Student: The target is aminodeoxychorismate lyase from Bacillaceae, with this sequence: MYLYVNGSFMKEEDVRLSPFDHGFLYGLGLFETFRTYEGHPFLLDDHFQRLHESAEEMNIKLPPYSRLRTSVIIKELLRLNGLNDGYFRWNISAGERGIGLTTETYEEPVTIVFVKPLPQSMPDQKKASTLTLRRNNPEGAYRLKSHHYLNNILGKRELGNAPGEEGIFLTEDGFLSEGIVSNLFWVKNGGMYTPDLTCGCLNGITRQFVRASAVKEQIPVNEGRFPLEEALQADEVFVTNAIQEAVAVNEWDGQLFPGRDGALYKQIKEKFNKYTPGLWTRNELN

The starting design is a 66-residue minibinder: MDDDDDDDDLFDFLRSLLFAGRHHHSRGELEAIISAIVQAILNSEDDDEGEEFYRLYNAYMRLLRQ

In silico complex, binder last:
Amino acid sequence: MYLYVNGSFMKEEDVRLSPFDHGFLYGLGLFETFRTYEGHPFLLDDHFQRLHESAEEMNIKLPPYSRLRTSVIIKELLRLNGLNDGYFRWNISAGERGIGLTTETYEEPVTIVFVKPLPQSMPDQKKASTLTLRRNNPEGAYRLKSHHYLNNILGKRELGNAPGEEGIFLTEDGFLSEGIVSNLFWVKNGGMYTPDLTCGCLNGITRQFVRASAVKEQIPVNEGRFPLEEALQADEVFVTNAIQEAVAVNEWDGQLFPGRDGALYKQIKEKFNKYTPGLWTRNELN
Amino acid sequence: MDDDDDDDDLFDFLRSLLFAGRHHHSRGELEAIISAIVQAILNSEDDDEGEEFYRLYNAYMRLLRQ
Repeated sequence: MYLYVNGSFMKEEDVRLSPFDHGFLYGLGLFETFRTYEGHPFLLDDHFQRLHESAEEMNIKLPPYSRLRTSVIIKELLRLNGLNDGYFRWNISAGERGIGLTTETYEEPVTIVFVKPLPQSMPDQKKASTLTLRRNNPEGAYRLKSHHYLNNILGKRELGNAPGEEGIFLTEDGFLSEGIVSNLFWVKNGGMYTPDLTCGCLNGITRQFVRASAVKEQIPVNEGRFPLEEALQADEVFVTNAIQEAVAVNEWDGQLFPGRDGALYKQIKEKFNKYTPGLWTRNELN
Repeated sequence: MDDDDDDDDLFDFLRSLLFAGRHHHSRGELEAIISAIVQAILNSEDDDEGEEFYRLYNAYMRLLRQ
């Protein structure tokens, strides 16, 4: 497979990384995960806005991105790898600063863009289980999509080899947070609910799109701190991420839900069908 | 081609070569040209210049896909 590495396209076996990169030494790195639809990188402006805000928080100096340059990188990776569409990981490592913590700005980050084929089929429903492991608190004011994935890996280990299942984190004080790789939504009496960011969940780009789409459809959207029991008593439950879009939950801790047959779930899926081929930002929703 | 050449000279050359048509391009030649255009876009600091190369990119990609 060909990768993009700091201005160059090279085969994966030719890539060399510095052992003095603080992404390796201290986990100081960020990433965005997205997919293309007919070559179009859905919501890429929103992904890169979050990436740049997170880089600023980590004192990593990123150049400004343009749609032109980033589109060309994505299209060239698709061409070089013989793909019509792909699953992309746009990865930033902080770069070299020697051994030891520093307060200096990381002026020379390493950008690596990975691509792989999309799965032949995407699930439209899955099961959920509440994890006993809690979601840790963000290290700063909000959750970064950083390389610090030990909490997620341990959650995945608790879930076990359970294909077609998502683990749901609670906060340390017992409120709903997010899935291992997804944001959580539920529907009650025609209103849509999702944990607010004080629950330590990622402000997912797909989460933002779903919320904005609901507003355009005049569906009430409620964010807050909610106990598990409110979601278990919901009319519909679904989870979101940038690769799988929205995936309905048909069973959670033994509680049954409509799954893919949920009315608001279907309404939200229609918004993906309409916008995935061409939308750059949720701010351009009609 | 000298690596110090102006990007405008490269653009004019590749634009002129485009109008030579498919009859003058093997698949390998098209891929090499496309790779060169991608590097010109990535090395461009002027968005207007990058956009001109992007139009060339699209034109050569159409030839490759025929």

What is the site like?

Tutor: It centres on a target helix bearing hydrophobic L68, V72 and I73 and charged R69, K75, E76 and R79, with Y4, G7 and F9 alongside. The binder presents its second and third helices, with V38, I41, L42 and Y54 gathered around target V72. Every structure and outcome here is a computational estimate, not a measurement.

Student: How would E31R, V38A and Y57F change engagement with the target?

Tutor: They leave predicted engagement about unchanged, so none is kept. Binder A38 gives up target F9 and V72, while F57 adds E76 to its K75 contact and S35 hydrogen-bonds to E76. R31 brings positive charge near target R79, which may offset any benefit.

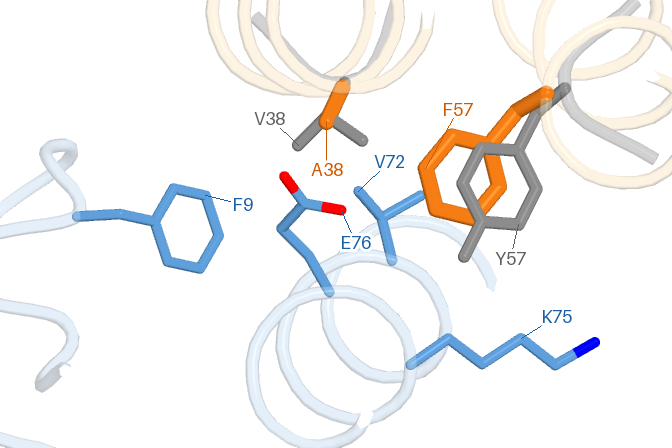
V38A and Y57F beside target F9, V72, K75 and E76, with old side chains gray, new ones orange and target residues blue. The close-ups each come from a single predicted structure, whose polar contacts are dashed; a bond that most other predictions lack is treated as absent in the text.

Student: Is the E31D, G50Y, L64T variant an improvement over the parent sequence?

Tutor: No, a predicted step backward, with no reliable placement on the target. Tyrosine may crowd the spot where glycine grazes target L68, and threonine may not replace leucine's contact with R79.

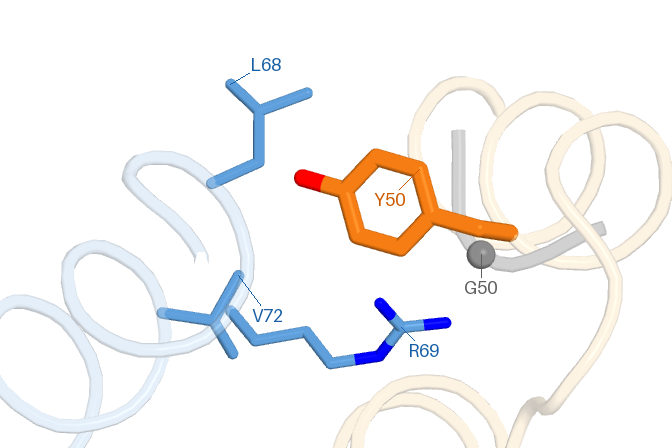
G50Y near target L68, R69 and V72.

Student: Are E31Q, E51Q and M61R an upgrade?

Tutor: No, a predicted downgrade, and the binding arrangement is uncertain. Binder M61 rests against target R79, so arginine there could be repelled, especially with the negative charge at 31 gone. E51Q also alters a contact with target L68.

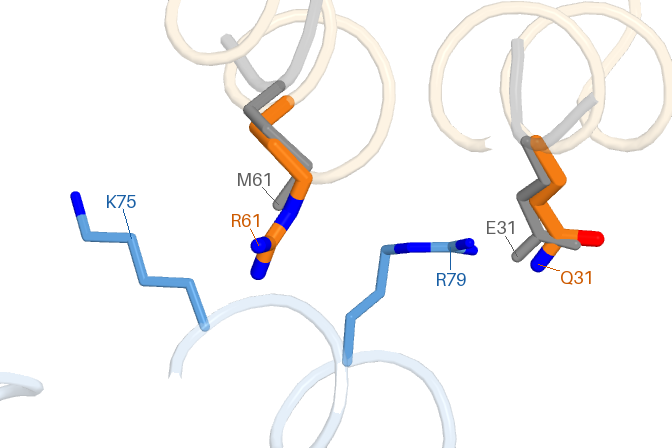
M61R and E31Q near target K75 and R79.

Student: Say we engineer in I41V, D47E and Y57F. Gain, loss or no real change?

Tutor: A predicted gain, making this the parent sequence. Binder V41 keeps target L68 and V72, and E47 still only brushes L68. F57, without the hydroxyl, reaches V72 as well as K75. Binder L42 gains V72, Y54 gains S71, and E31 forms a salt bridge with R79. The helices seem to seat better, though no single mutation can be credited.

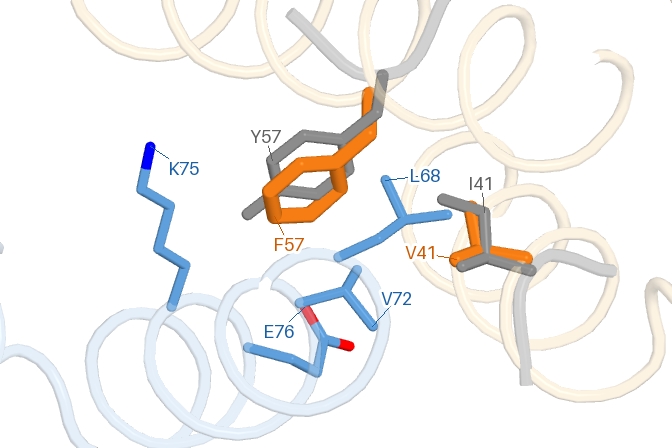
I41V and Y57F beside target L68, V72, K75 and E76.

Student: Characterise the outcome of E31L, Q39H and F57T.

Tutor: Greatly impaired binding is predicted, with no dependable pose. Leucine cannot make the salt bridge to target R79, and threonine probably cannot span V72 and K75 as the ring does. Binder Q39 has little contact to lose.

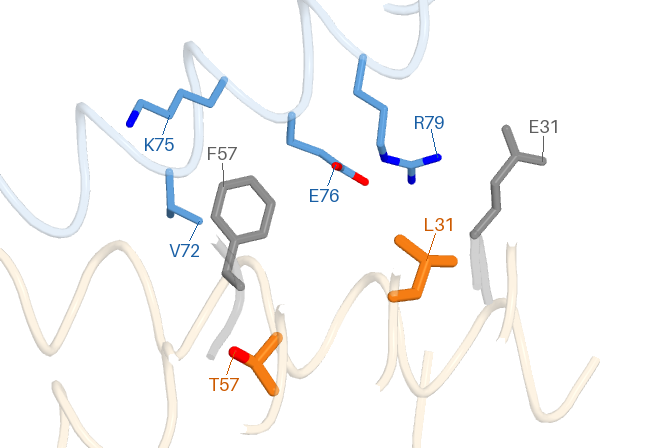
F57T and E31L laid onto the parent sequence's pose, near target V72, K75, E76 and R79.

Student: How would E51A alone change engagement?

Tutor: Predicted engagement stays about the same, and the parent sequence stands. Alanine scarcely reaches target L68, where glutamate lies against it, and binder V41 loses L68 too. That suggests these contacts contribute little.

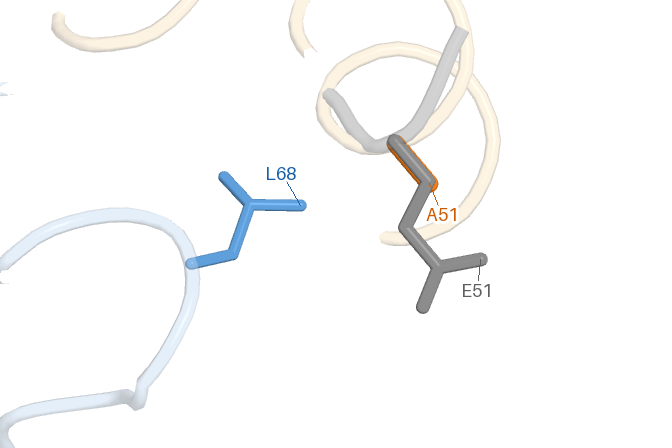
E51A beside target L68.

Student: Do S35K, V38L and E51L improve on the parent sequence?

Tutor: No, they are a predicted step backward. Both leucines keep their predecessors' contacts, but K35 loses serine's hydrogen bond to target R79. Binder I34 also leaves R79, and R27 approaches it with a like charge. Those changes may outweigh new contacts with target G7 and R69.

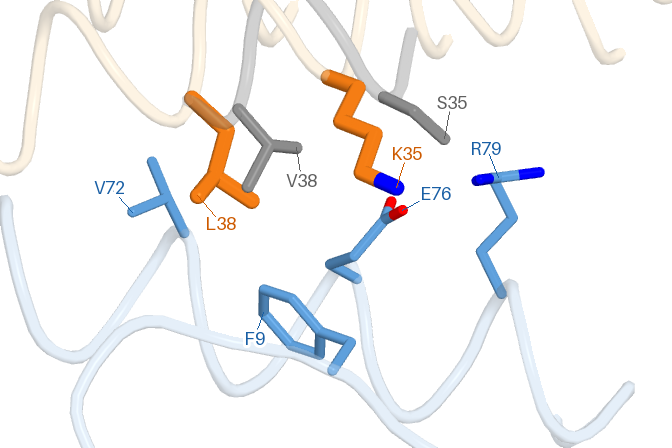
V38L and S35K near target F9, V72, E76 and R79.

Student: Are S35T, V41T and F57Y an upgrade?

Tutor: No, a predicted downgrade. Binder T35 keeps the hydrogen bond to target R79, and T41 still meets L68 and V72, but places a hydroxyl against hydrophobic groups. Y57 loses V72, and the E31 salt bridge disappears. Added polarity around target V72 is a plausible cost.

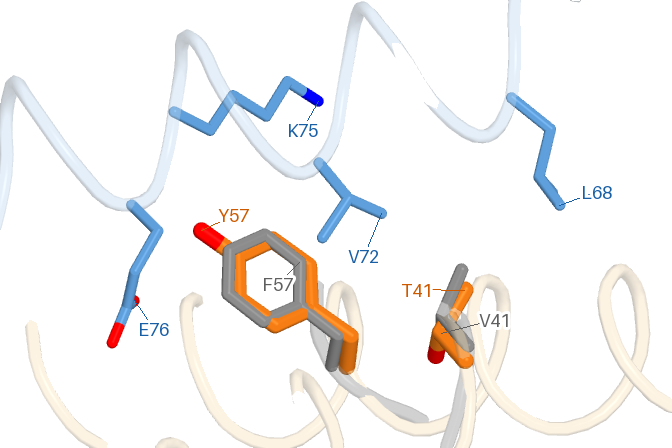
V41T and F57Y beside target L68, V72, K75 and E76.

Student: Suppose we introduce I34H, S35E and M61W. Gain, loss or neither?

Tutor: No real change is predicted, so they are not adopted. Binder H34 trades packing on target R79 for a hydrogen bond to E76. W61 lies against K75 and R79 and bonds to the K75 backbone, while binder R65 reaches R79 and N84. However, E35 has no lasting contact, and binder V38, V41 and Y54 lose interactions. The exchanges appear to cancel.

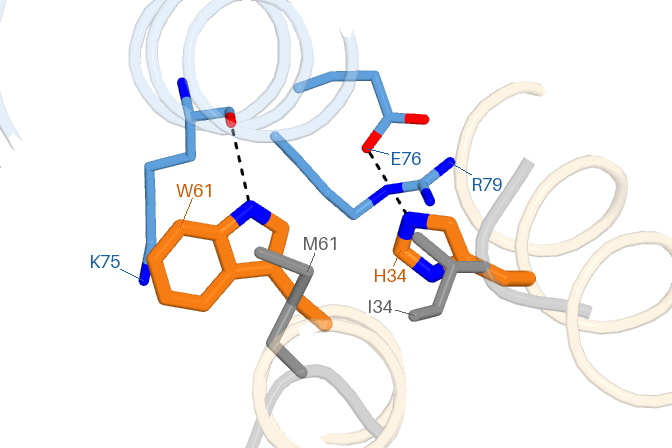
M61W and I34H near target K75, E76 and R79.

Student: How would you characterise E31S, S35N and L42Q?

Tutor: Predicted binding is severely impaired, and the complex cannot be placed with confidence. Binder L42 nestles against target V72 and I73, a setting likely to suit polar glutamine poorly. The other mutations remove the salt bridge to R79 and replace its serine partner, so the cause may be shared.

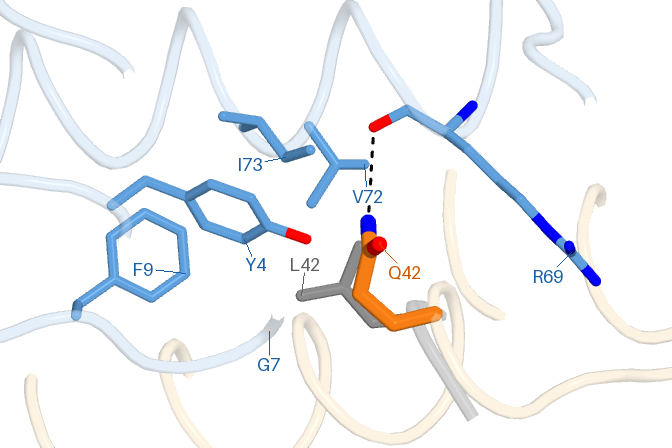
L42Q amid target Y4, G7, F9, R69, V72 and I73.

Student: What would S35Y, F57I and M61W do to engagement?

Tutor: They weaken it in the prediction. Binder Y35 only skims target E76 and loses the R79 hydrogen bond, I57 holds neither V72 nor K75, and W61 sits on K75 instead of R79. Binder Y54 picks up packing on K75, apparently too little to compensate. Hydrophobicity alone seems insufficient at 57.

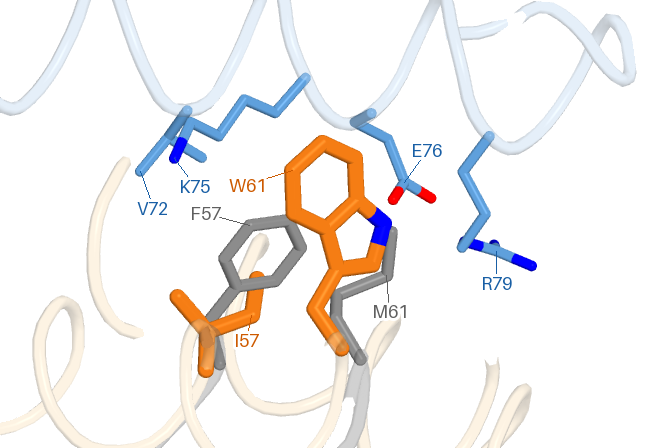
M61W and F57I near target V72, K75, E76 and R79.

Student: Is the Q39D, F57Y, N58H variant an improvement?

Tutor: No, it is predicted to be a step backward. Binder H58 and Y54 now lean on target K75, whereas N58 and Y54 hydrogen-bond to it in the parent sequence. D39 makes no stable contact, and Y54 leaves S71. As before with Y57, its V72 contact and the E31 salt bridge are missing, which points toward phenylalanine fitting better.

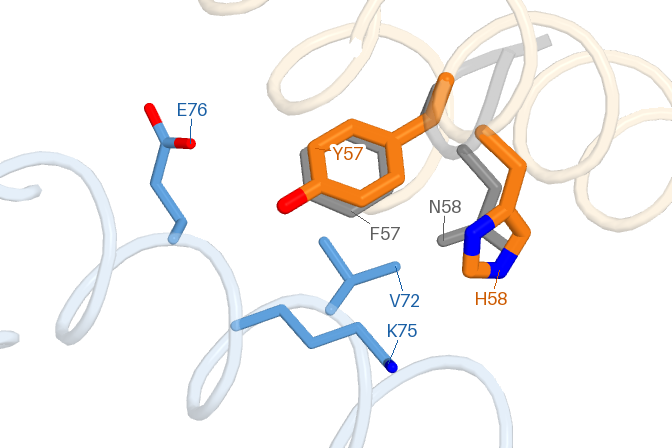
F57Y and N58H beside target V72, K75 and E76.

Student: Are R27K, V38A and V41I an upgrade?

Tutor: No, a predicted sideways move, and none is kept. Binder K27 stays off the target, and I41 matches valine's contacts. A38 retains only target E76. Binder S35 and Q39 gain hydrogen bonds to E76 and the G7 backbone, but F57 shifts from V72 toward E76.

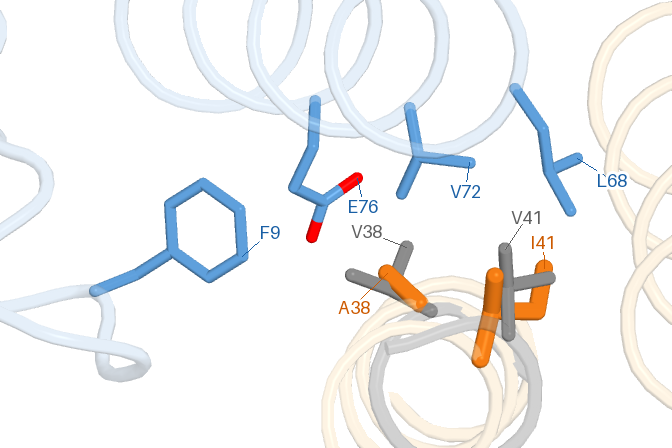
V41I and V38A near target F9, L68, V72 and E76.

Student: Say we put in E31Y, V38N and M61E. Gain, loss or no real change?

Tutor: A large predicted loss, without a trustworthy pose. Asparagine puts a polar amide where valine meets target F9 and V72, and tyrosine removes the salt bridge to R79. Glutamate at 61 might be expected to attract R79, but does not rescue this combination.

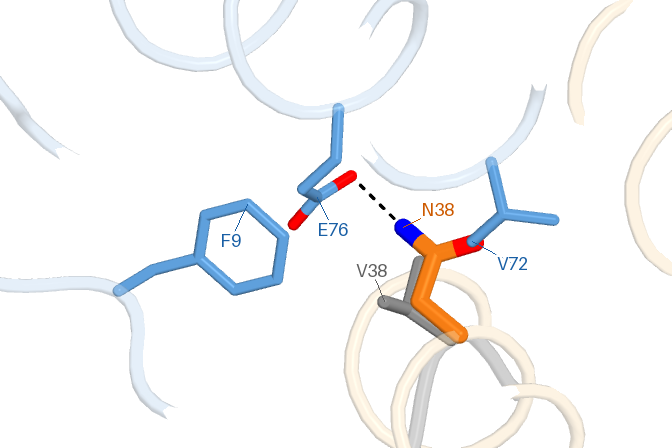
V38N near target F9, V72 and E76.

Student: Characterise V38A on its own.

Tutor: Improved binding is predicted, and it joins the parent sequence. Alanine leaves target F9 and V72 but keeps E76. Binder S35 hydrogen-bonds to E76, Q39 to the G7 backbone, and F57 adds E76, although L42 loses V72 and L64 loses R79. The smaller side chain probably lets its neighbours settle closer. In the earlier V38A trials, the accompanying mutations or different background may have masked this benefit.

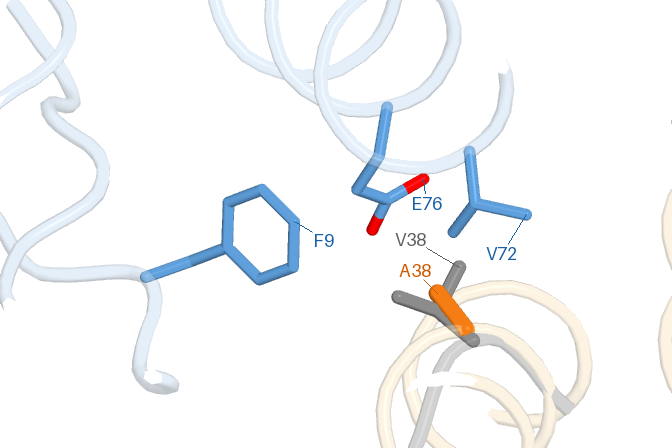
V38A beside target F9, V72 and E76.

Student: How would L42D, Y54E and N58Y affect engagement?

Tutor: They sharply weaken predicted engagement, leaving no convincing arrangement. Binder L42 sits against target Y4, F9 and I73, while Y54 covers L68, S71 and V72 and hydrogen-bonds to K75. Burying acids in those places is likely costly. N58Y also replaces another hydrogen-bond partner of K75.

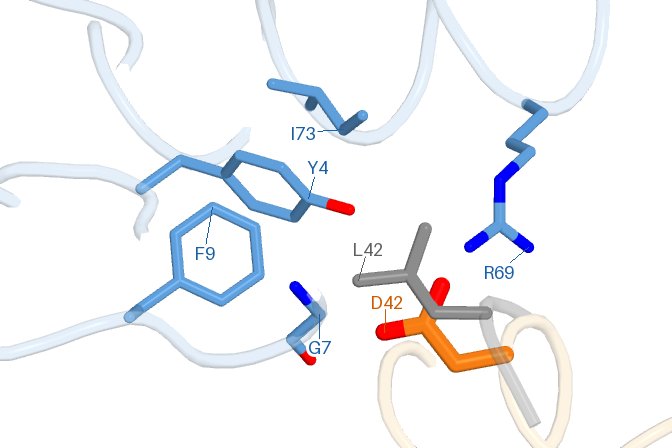
L42D laid onto the parent sequence's pose, amid target Y4, G7, F9, R69 and I73.

Student: Do E45K, G50A and F53L improve on the parent sequence?

Tutor: Yes, a predicted improvement, and all are kept. Binder K45 and L53, like their predecessors, have no persistent target contact, and A50 only grazes L68 and R69. Yet binder E47 forms a salt bridge with target R69, S44 takes over L42's backbone hydrogen bond to it, and L42 regains V72. Alanine may steady the helix, or the loop may shift, but the mutated residues' own contacts don't explain the gain.

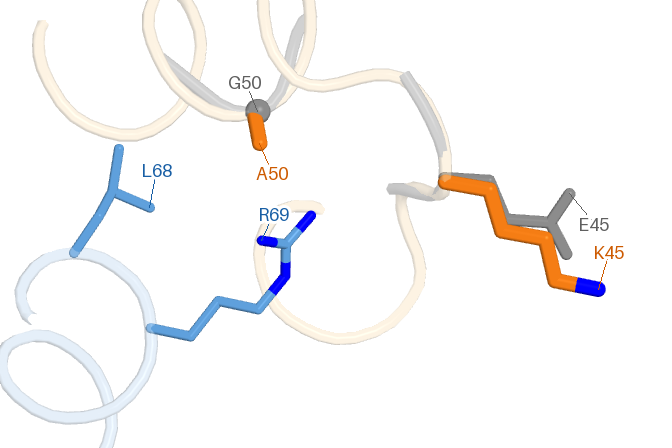
G50A and E45K near target L68 and R69.

Student: Which design is best overall?

Tutor: That one, carrying V38A, I41V, E45K, D47E, G50A, F53L and Y57F. It is predicted to bind far better than the starting design, with a confidently modelled interface.

Its sequence is: MDDDDDDDDLFDFLRSLLFAGRHHHSRGELEAIISAIAQAVLNSKDEDEAEELYRLFNAYMRLLRQ

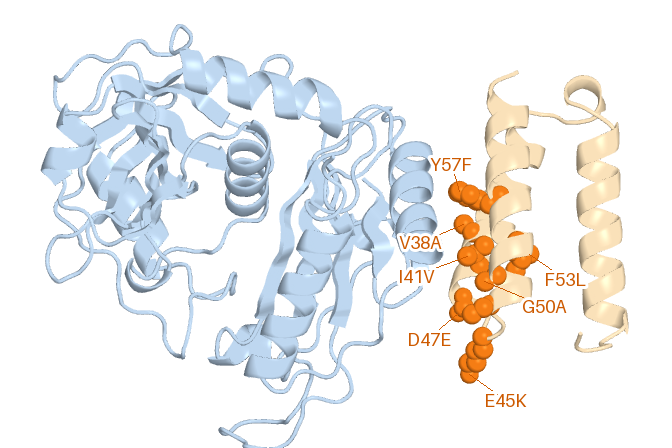
The final complex, with the target pale blue, the binder pale orange and side chains that differ from the start as orange spheres.

Student: So what does this target want from a binder?

Tutor: The predictions favor a hydrophobic centre around target V72: binder leucine at 42, also reaching Y4, F9 and I73, valine at 41, tyrosine at 54 and phenylalanine at 57. Small alanine at 38 is the one improvement isolated by a single mutation.

Around that centre, they favor complementary polar partners: binder E31 for target R79, S35 for E76 and R79, E47 for R69, Y54 and N58 for K75, and Q39 for the G7 backbone. Binder I34, M61 and L64 cover R79, while position 51 tolerates alanine.

They disfavor polar or charged replacements at 38, 41, 42 and 54, losing the ring at 57 or adding its hydroxyl, and probably positive charge near target R79. Those cautions come from combined mutations, so each is less certain on its own.